# Reading a nanobody interface on a DUF2922 protein

A loop phenylalanine lies between an exposed strand and a helix on the target, a DUF2922 domain-containing protein from Thermoanaerobacteraceae. The binder is a nanobody whose CDR1 and CDR2 loops meet the helix while CDR3 pairs with the strand. All structures and binding outcomes here are computed, not measured.

Target: MAVQLQMNFKNKLGSNFRINVDNALETLTDDQVKTAMETIISKNIFDTSGGELVEAVSASLVSTTEKEFAVK

Starting nanobody: QVQLVESGGGLVQPGGSLRLSCAASGSIFDVIVSGWYRQAPGKQRELVAHITALGSTDYADSVKGRFTISRDNAKNTVYLQMNSLKPEDTAVYYCNELYVPRYYRGSPSVSGYYSWGQGTQVTVSS

The predicted pose of the binder on its target:
């Protein structure tokens, strides 16, 4: 099952910016995710249209399941 | 995607030492966190140690004082020095790294990924 970590940030102008991360473990802890988000902010590697990322807002793990329909 | 290859596993007696290496190929993404995980038969994969791109480290309680994680950014290689090995340390050890793209071009989001190695077996047995 594919598991995606979605991390939401706020940029300098207050707009949202999301980083979606594939191949995440379902067993990620709050501290592991917080550490990753703080590291991303501190490295200051994104120059979004509203400036740099300044705040970690939220994060979630998202899993997707598929139902295949017979259409032939 | 960046490929990770572990090496340095093997059979060792209790009290022995091993040094695991994890080499990354390709570098178009920024590394945010590098880690070592392990999985014993019938158990979930568990975090052993991680190191952030800023050098901060953390360890599972079961390995504190015995294991040391480090990263050589010039070689794109993360290491796990394992000392005072115990039979309970027997597992397949996996490295991973969290990668994110470096820049933004008008999108409100970007995509990154964890890359995982294939694993290296560590066996601690008398």
């Amino acid at each position: 099952m594919a598991v995606q970590l979605q991390m939401n940030f706020k940029n300098k102008l207050g707009s949202n910016f999301r980083i979606n991360v594939d191949n995440a473990l379902e067993t990620l802890t709050d501290d592991q995710v917080k550490t990753a988000m703080e590291t991303i902010i501190s490295k200051n590697i994104f120059d979004t249209s509203g400036g740099e990322l300044v705040e970690a807002v939220s994060a979630s793990l998202v899993s997707t399941t598929e139902k295949e329909f017979a259409v032939k | 995607q960046v490929q990770l290859v572990e090496s340095g596993g093997g059979l060792v007696q209790p009290g022995g030492s091993l040094r695991l290496s994890c080499a990354a190929s390709g570098s178009i993404f920024d590394v945010i966190v590098s880690g070592w995980y392990r999985q014993a038969p019938g158990k979930q994969r568990e975090l052993v140690a991680h190191i952030t791109a800023l050098g901060s480290t953390d360890y599972a309680d079961s390995v504190k004082g015995r294991f040391t994680i480090s990263r050589d950014n010039a070689k794109n290689t993360v290491y796990l020095q394992m000392n005072s090995l115990k039979p309970e340390d027997t597992a397949v050890y996996y490295c991973n790294e969290l990668y994110v793209p470096r820049y933004y071009r008008g999108s409100p989001s970007v995509s990154g990924y964890y890359s995982w190695g294939q694993g290296t077996q560590v066996t601690v047995s008398s």

Numbering is sequential along each chain, not an antibody scheme. Edited residues are always the binder's, and each mutant is built on and compared with the best design so far.

## CDR3 along the target strand

Q: Val100 contacts target Ile19 and Phe46; Ser107 grazes target Phe17. Is Val100→Phe/Ser107→Val predicted to make binding less effective?

A: No, about equally effective, so the starting design stays. Phe100 also reaches target Ile40 and Ile45, but binder Pro108 and Trp116 lose hydrogen bonds, perhaps offsetting that gain.

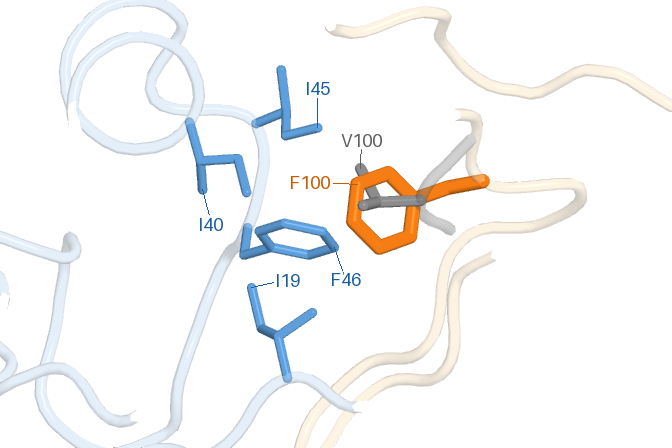
Val100→Phe, old side chain gray and new orange, with target Ile19, Ile40, Ile45 and Phe46 in blue. Dashes in these pictures mark polar contacts in a single prediction; some don't hold up in repeat predictions, and the text doesn't count them.

Q: Leu54 meets target Ser42 and Lys43, Arg102 brushes target Ile45 and Phe46, and Tyr114 lies along target Val21 to Ala24. Would Leu54→Phe/Arg102→His/Tyr114→Leu be a predicted upgrade?

A: No, a downgrade. Phe54 adds target Thr39, but His102 makes no lasting contact and Leu114 loses the tyrosine's packing and backbone hydrogen bonds. A ring at 114 may steady the strand pairing.

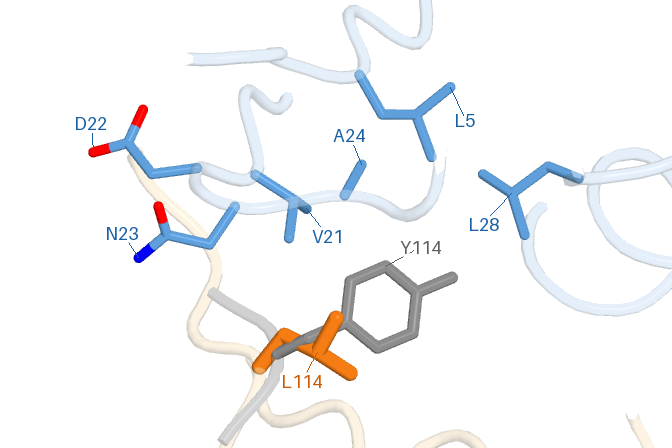
Tyr114→Leu beside target Val21 to Ala24.

Q: Val110 rests against target Phe17, Ile19 and Phe46, and both it and Gly112 hydrogen-bond to the strand's backbone. Is Val110→Thr/Gly112→His expected to keep, gain or lose binding?

A: Likely to lose a great deal. No reliable complex emerges. Polarity in a hydrophobic patch or bulk against the strand could be responsible.

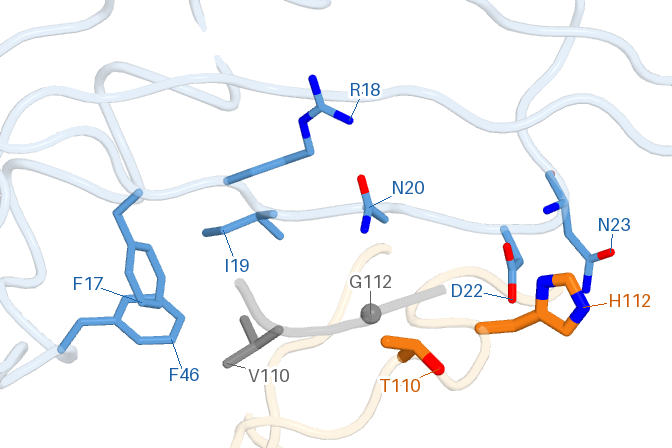
Val110→Thr/Gly112→His laid onto the earlier pose, near target Phe17, Ile19, Asn20 and Phe46.

Q: Tyr103 skims target Ile45 and Phe46, Ser109 touches target Arg18, and Tyr114 lines target Val21 to Ala24. Is Tyr103→Pro/Ser109→Glu/Tyr114→Phe a predicted improvement?

A: No, it is on par and is not kept. Pro103 contacts target Phe17 and Phe46, and Glu109 forms a salt bridge with target Arg18, without net benefit. Phe114 preserves the tyrosine's contacts, suggesting the hydroxyl is dispensable.

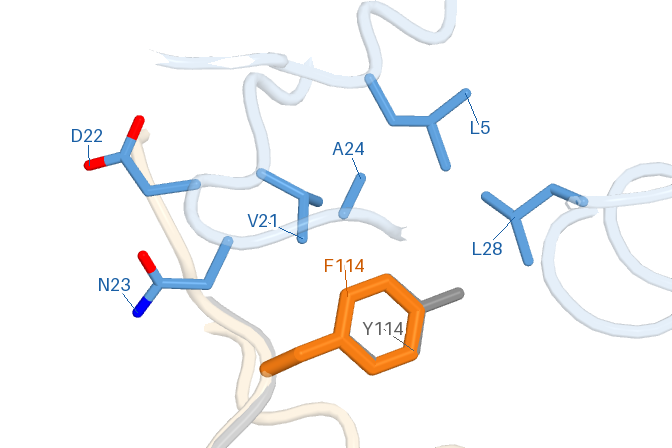
Tyr114→Phe with target Val21, Asn23 and Ala24.

## CDR1, CDR2 and the target helix

Q: Thr52 lightly touches target Thr35 and Thr39; Gly112 pairs with target Asn20 and Asp22. Does Thr52→Ile/Gly112→Ser reduce predicted binding?

A: Yes, it reduces it. Both positions keep their contacts, which leaves the decline unexplained.

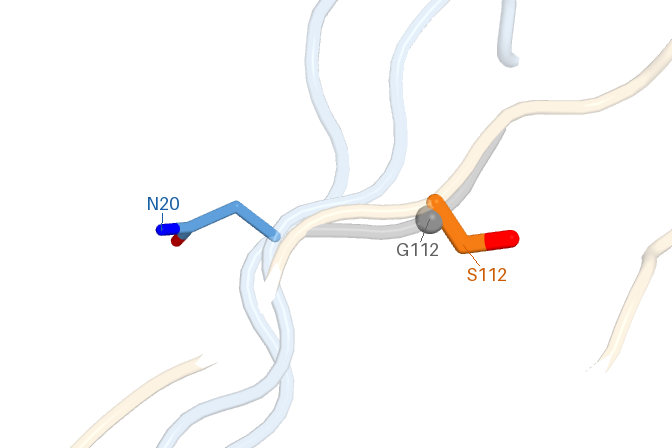
Gly112→Ser beside target Asn20.

Q: Ile32 and Leu54 sit against the target helix between Thr39 and Lys43, while Pro101 grazes target Phe46. Is Ile32→Ala/Leu54→Gln/Pro101→Gly predicted to make binding less effective?

A: Yes, far less effective. The nanobody cannot be placed with confidence. Reduced hydrophobic contact or a floppier CDR3 might explain this.

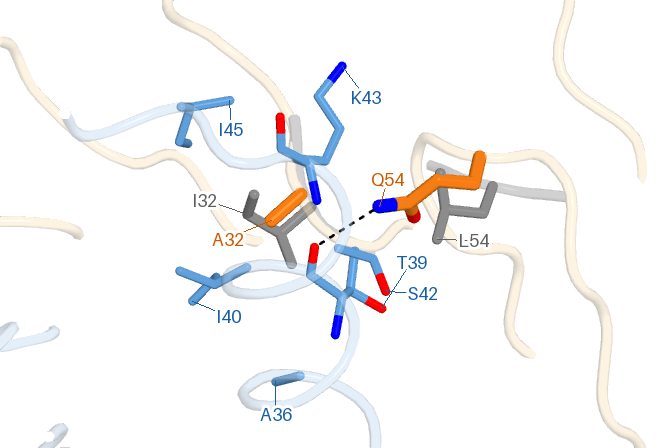
Ile32→Ala/Leu54→Gln facing target Thr39, Ile40, Ser42 and Lys43.

Q: Leu54 meets target Ser42 and Lys43, Asp58 has no stable partner, and Tyr114 lines target Val21 to Ala24. Suppose Leu54→Phe/Asp58→Lys/Tyr114→Phe goes in: is that a predicted upgrade?

A: Yes, an upgrade, and all three edits carry forward. Phe54 adds target Thr39, Lys58 forms a salt bridge with target Asp31, and Phe114 retains the existing contacts. Complementary charge and broader helix coverage plausibly help, though no edit is tested alone.

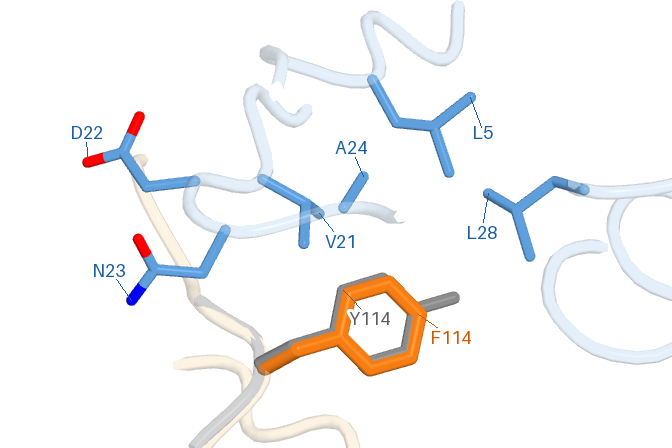
Tyr114→Phe among target Leu5, Val21, Ala24 and Leu28.

## Between the strand, the helix and the target's Phe46 loop

Q: Val31 brushes target Lys43. Val110 contacts target Phe17, Ile19 and Phe46 and pairs with target Arg18 and Asn20. Should we expect Val31→Leu/Val110→Pro to keep, gain or lose binding?

A: Likely to gain, and this becomes the best design so far. Leu31 remains peripheral, and Pro110, lacking a backbone NH, gives up the pairing and most packing. However, binder Arg102 now meets target Ile45, and binder Tyr103 forms backbone hydrogen bonds with target Ile45 and Asp47. Proline may reshape CDR3 toward that loop.

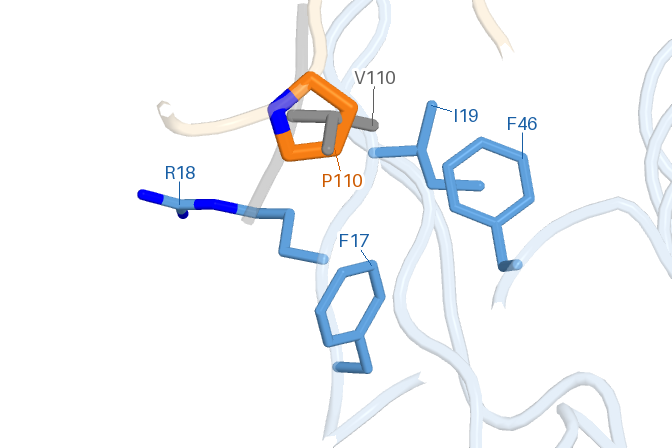
Val110→Pro near target Phe17, Arg18, Ile19 and Phe46.

Q: Ser34 makes no lasting contact, Pro110 skims target Asn20 and Phe46, and Ser111 skims target Asn20 and Asp22. Is Ser34→Met/Pro110→Val/Ser111→Glu a predicted improvement?

A: No, a large step backward, with no dependable placement. Valine at 110 was tolerated earlier, so suspicion falls more on Met34's bulk or on Glu111 repelling target Asp22.

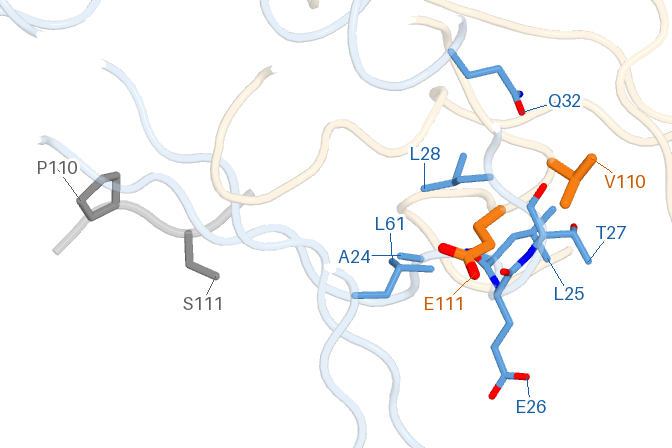
Pro110→Val/Ser111→Glu laid onto the earlier pose, with target Ala24 to Leu28 and Gln32.

Q: Leu31 grazes target Lys43, and Thr52 grazes target Thr35 and Thr39. Does Leu31→Arg/Thr52→Leu reduce modelled binding?

A: Yes, sharply. Leu52 settles against target Thr35, while binder Phe54 loses target Thr39 and binder Tyr103 loses target Thr48. Leucine may crowd its neighbours, or Arg31 may repel target Lys43.

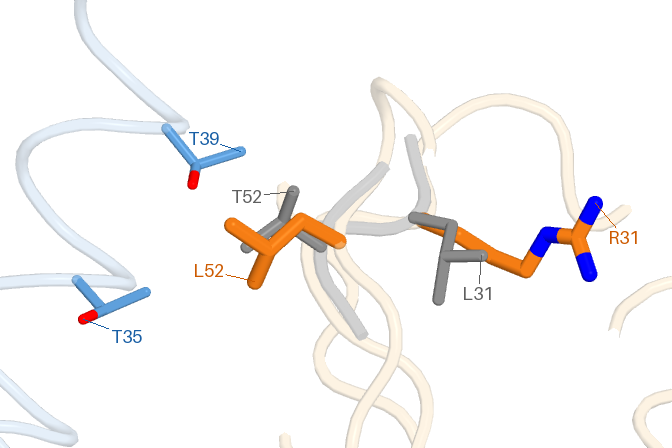
Leu31→Arg/Thr52→Leu with target Thr35 and Thr39.

Q: Gly112 pairs with target Asn20 and Asp22; Phe114 touches target Val21 to Ala24 and Leu28. Is Gly112→Asp/Phe114→Tyr expected to leave the binder less effective?

A: Yes, much less effective, and its position is uncertain. Since tyrosine fitted earlier, an acidic side chain near target Asp22 seems the likelier cause.

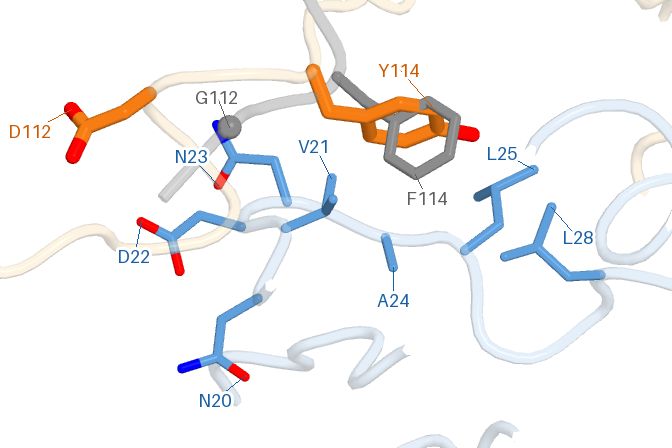
Gly112→Asp/Phe114→Tyr laid onto the earlier pose, along target Asn20 to Leu25.

Q: Thr52 skims target Thr35 and Thr39, Val100 contacts target Phe46, and Arg105 holds target Asp47 by salt bridge and backbone pairing. Would Thr52→Val/Val100→Tyr/Arg105→Ile upgrade predicted binding?

A: No, it is a major downgrade. No trustworthy structure results, though removing the salt bridge or burying a tyrosine hydroxyl could be costly.

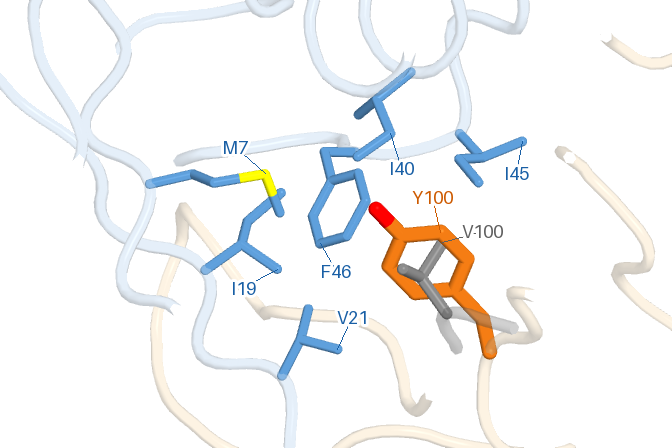
Val100→Tyr laid onto the earlier pose, among target Ile19, Ile40, Ile45 and Phe46.

Q: Val100 contacts target Phe46, Pro110 only brushes it, and Phe114 lines target Val21 to Ala24. Is Val100→Glu/Pro110→Gly/Phe114→Tyr expected to keep, gain or lose binding?

A: Likely to lose heavily, with the complex unresolved. Glutamate would put charge against a hydrophobic surface, and glycine may loosen CDR3.

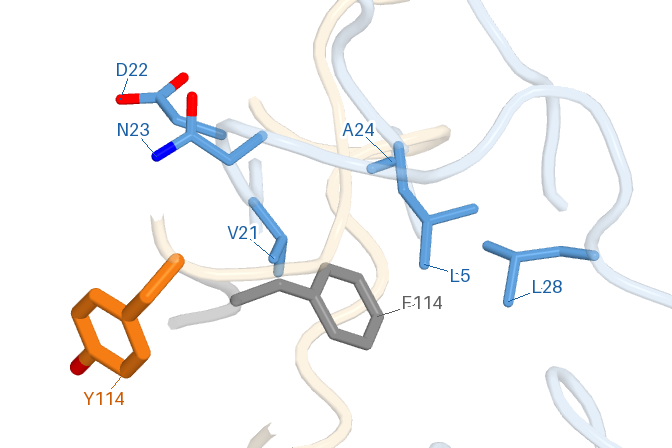
Phe114→Tyr laid onto the earlier pose, near target Val21 to Ala24 and Leu28.

## Around target Val21 and Ile40

Q: Ile32 nestles against target Ala36, Thr39, Ile40 and Lys43; Ser111 grazes target Asn20 and Asp22. Is Ile32→Phe/Ser111→Lys a predicted improvement?

A: No, a big step backward, without a credible docking arrangement. The ring may be too bulky for the helix face, although Lys111 could contribute.

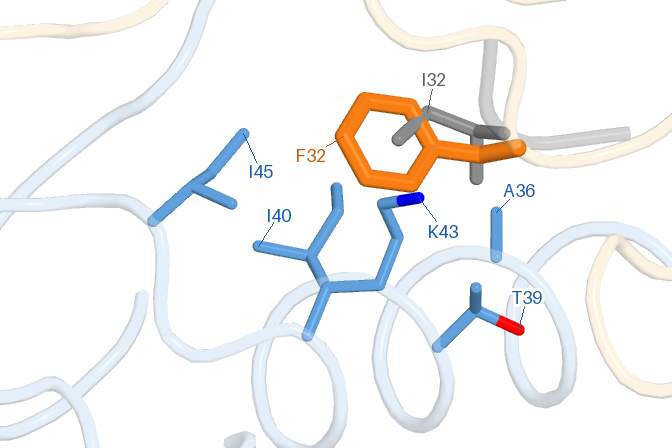
Ile32→Phe against target Ala36, Thr39, Ile40 and Lys43.

Q: Phe54 covers target Thr39, Ser42 and Lys43, and Leu98 touches target Val21. Does Phe54→Leu/Leu98→Tyr reduce computed binding?

A: Yes, greatly, and no clear binding mode remains. The starting design accommodated Leu54, which points toward Tyr98 fitting poorly in a hydrophobic space.

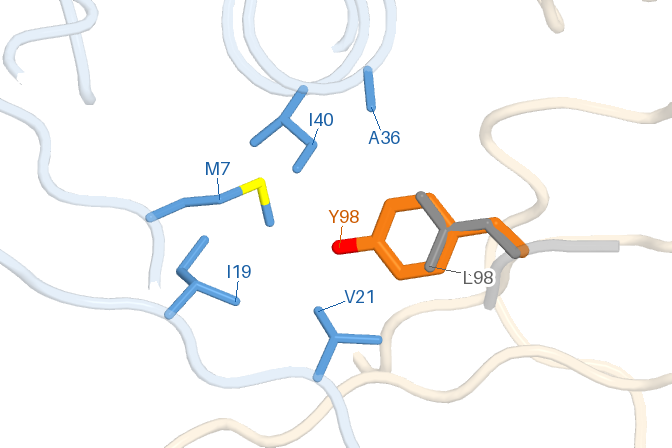
Leu98→Tyr near target Met7, Val21, Ala36 and Ile40.

Q: Ala53 skims target Thr39 and Lys43, Leu98 touches target Val21, and Tyr104 brushes target Asp47. Is Ala53→Trp/Leu98→Phe/Tyr104→Ser predicted to make binding less effective?

A: Yes, far less effective. Phe98 adds target Met7, Ala36 and Ile40, and Trp53 leans on target Lys43. Yet binder Asp30 and Ile32 lose their packing against that lysine, and binder Arg102 loses target Ile45. Added bulk may displace existing contacts.

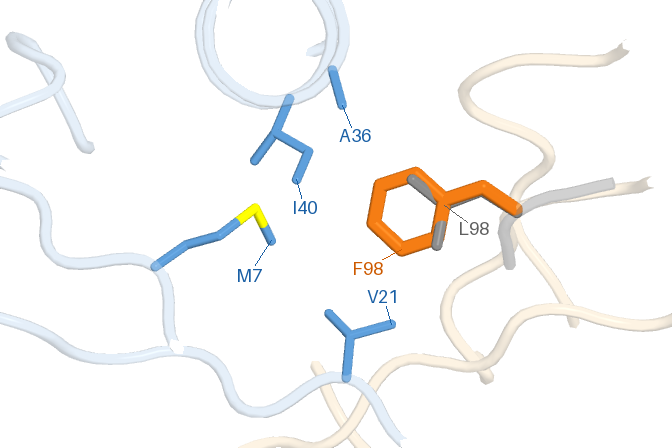
Leu98→Phe among target Met7, Val21, Ala36 and Ile40.

Q: Gly112 pairs with target Asn20 and Asp22, and Tyr113 lightly touches target Val21 and Asp22. Suppose Gly112→Gln/Tyr113→Arg goes in: is that a predicted upgrade?

A: No, a steep downgrade, too uncertain to show new contacts. A side chain at 112 may crowd the paired strands.

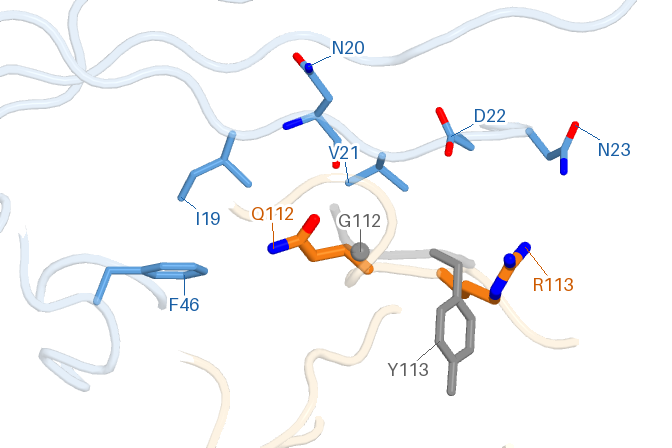
Gly112→Gln/Tyr113→Arg beside target Asn20, Val21 and Asp22.

## The whole interface

The best design overall carries Val31→Leu/Leu54→Phe/Asp58→Lys/Val110→Pro/Tyr114→Phe. It is predicted to bind far better than the start, with moderate confidence in the modelled interface.

Final nanobody: QVQLVESGGGLVQPGGSLRLSCAASGSIFDLIVSGWYRQAPGKQRELVAHITAFGSTKYADSVKGRFTISRDNAKNTVYLQMNSLKPEDTAVYYCNELYVPRYYRGSPSPSGYFSWGQGTQVTVSS

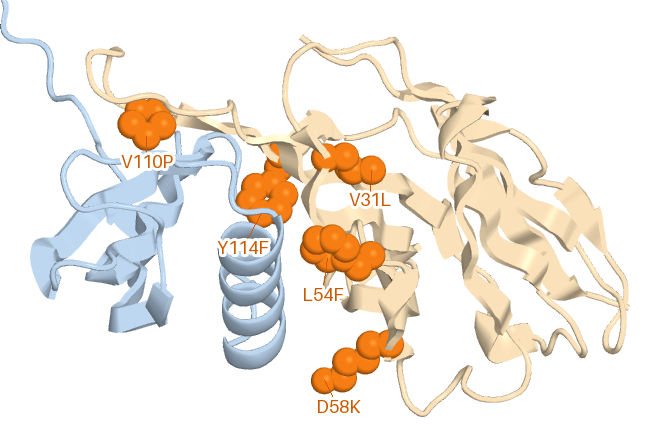
The final complex, target pale blue and binder pale orange, with side chains that differ from the start as orange spheres.

## What this target wants

Because edits come in groups, preferences at single positions are inferences. Along the target strand, the predictions favor backbone pairing through binder Gly112 and an aromatic residue at 114. At the helix, they favor binder Ile32 and Phe54 for packing, with binder Asp30 opposite target Lys43 and binder Lys58 opposite target Asp31.

Modest hydrophobic side chains, binder Leu98 and Val100, suit target Val21 and Phe46. With proline at 110, binder Arg102, Tyr103 and Arg105 engage the target loop from Ile45 to Ser49.

The predictions disfavor mutants with any side chain at binder position 112, leucine at 114, rings at 98, hydrophobic replacements for Thr52, a much smaller or larger residue at 32, or acids at 100 and 111. Extra contacts alone do not ensure better predicted binding.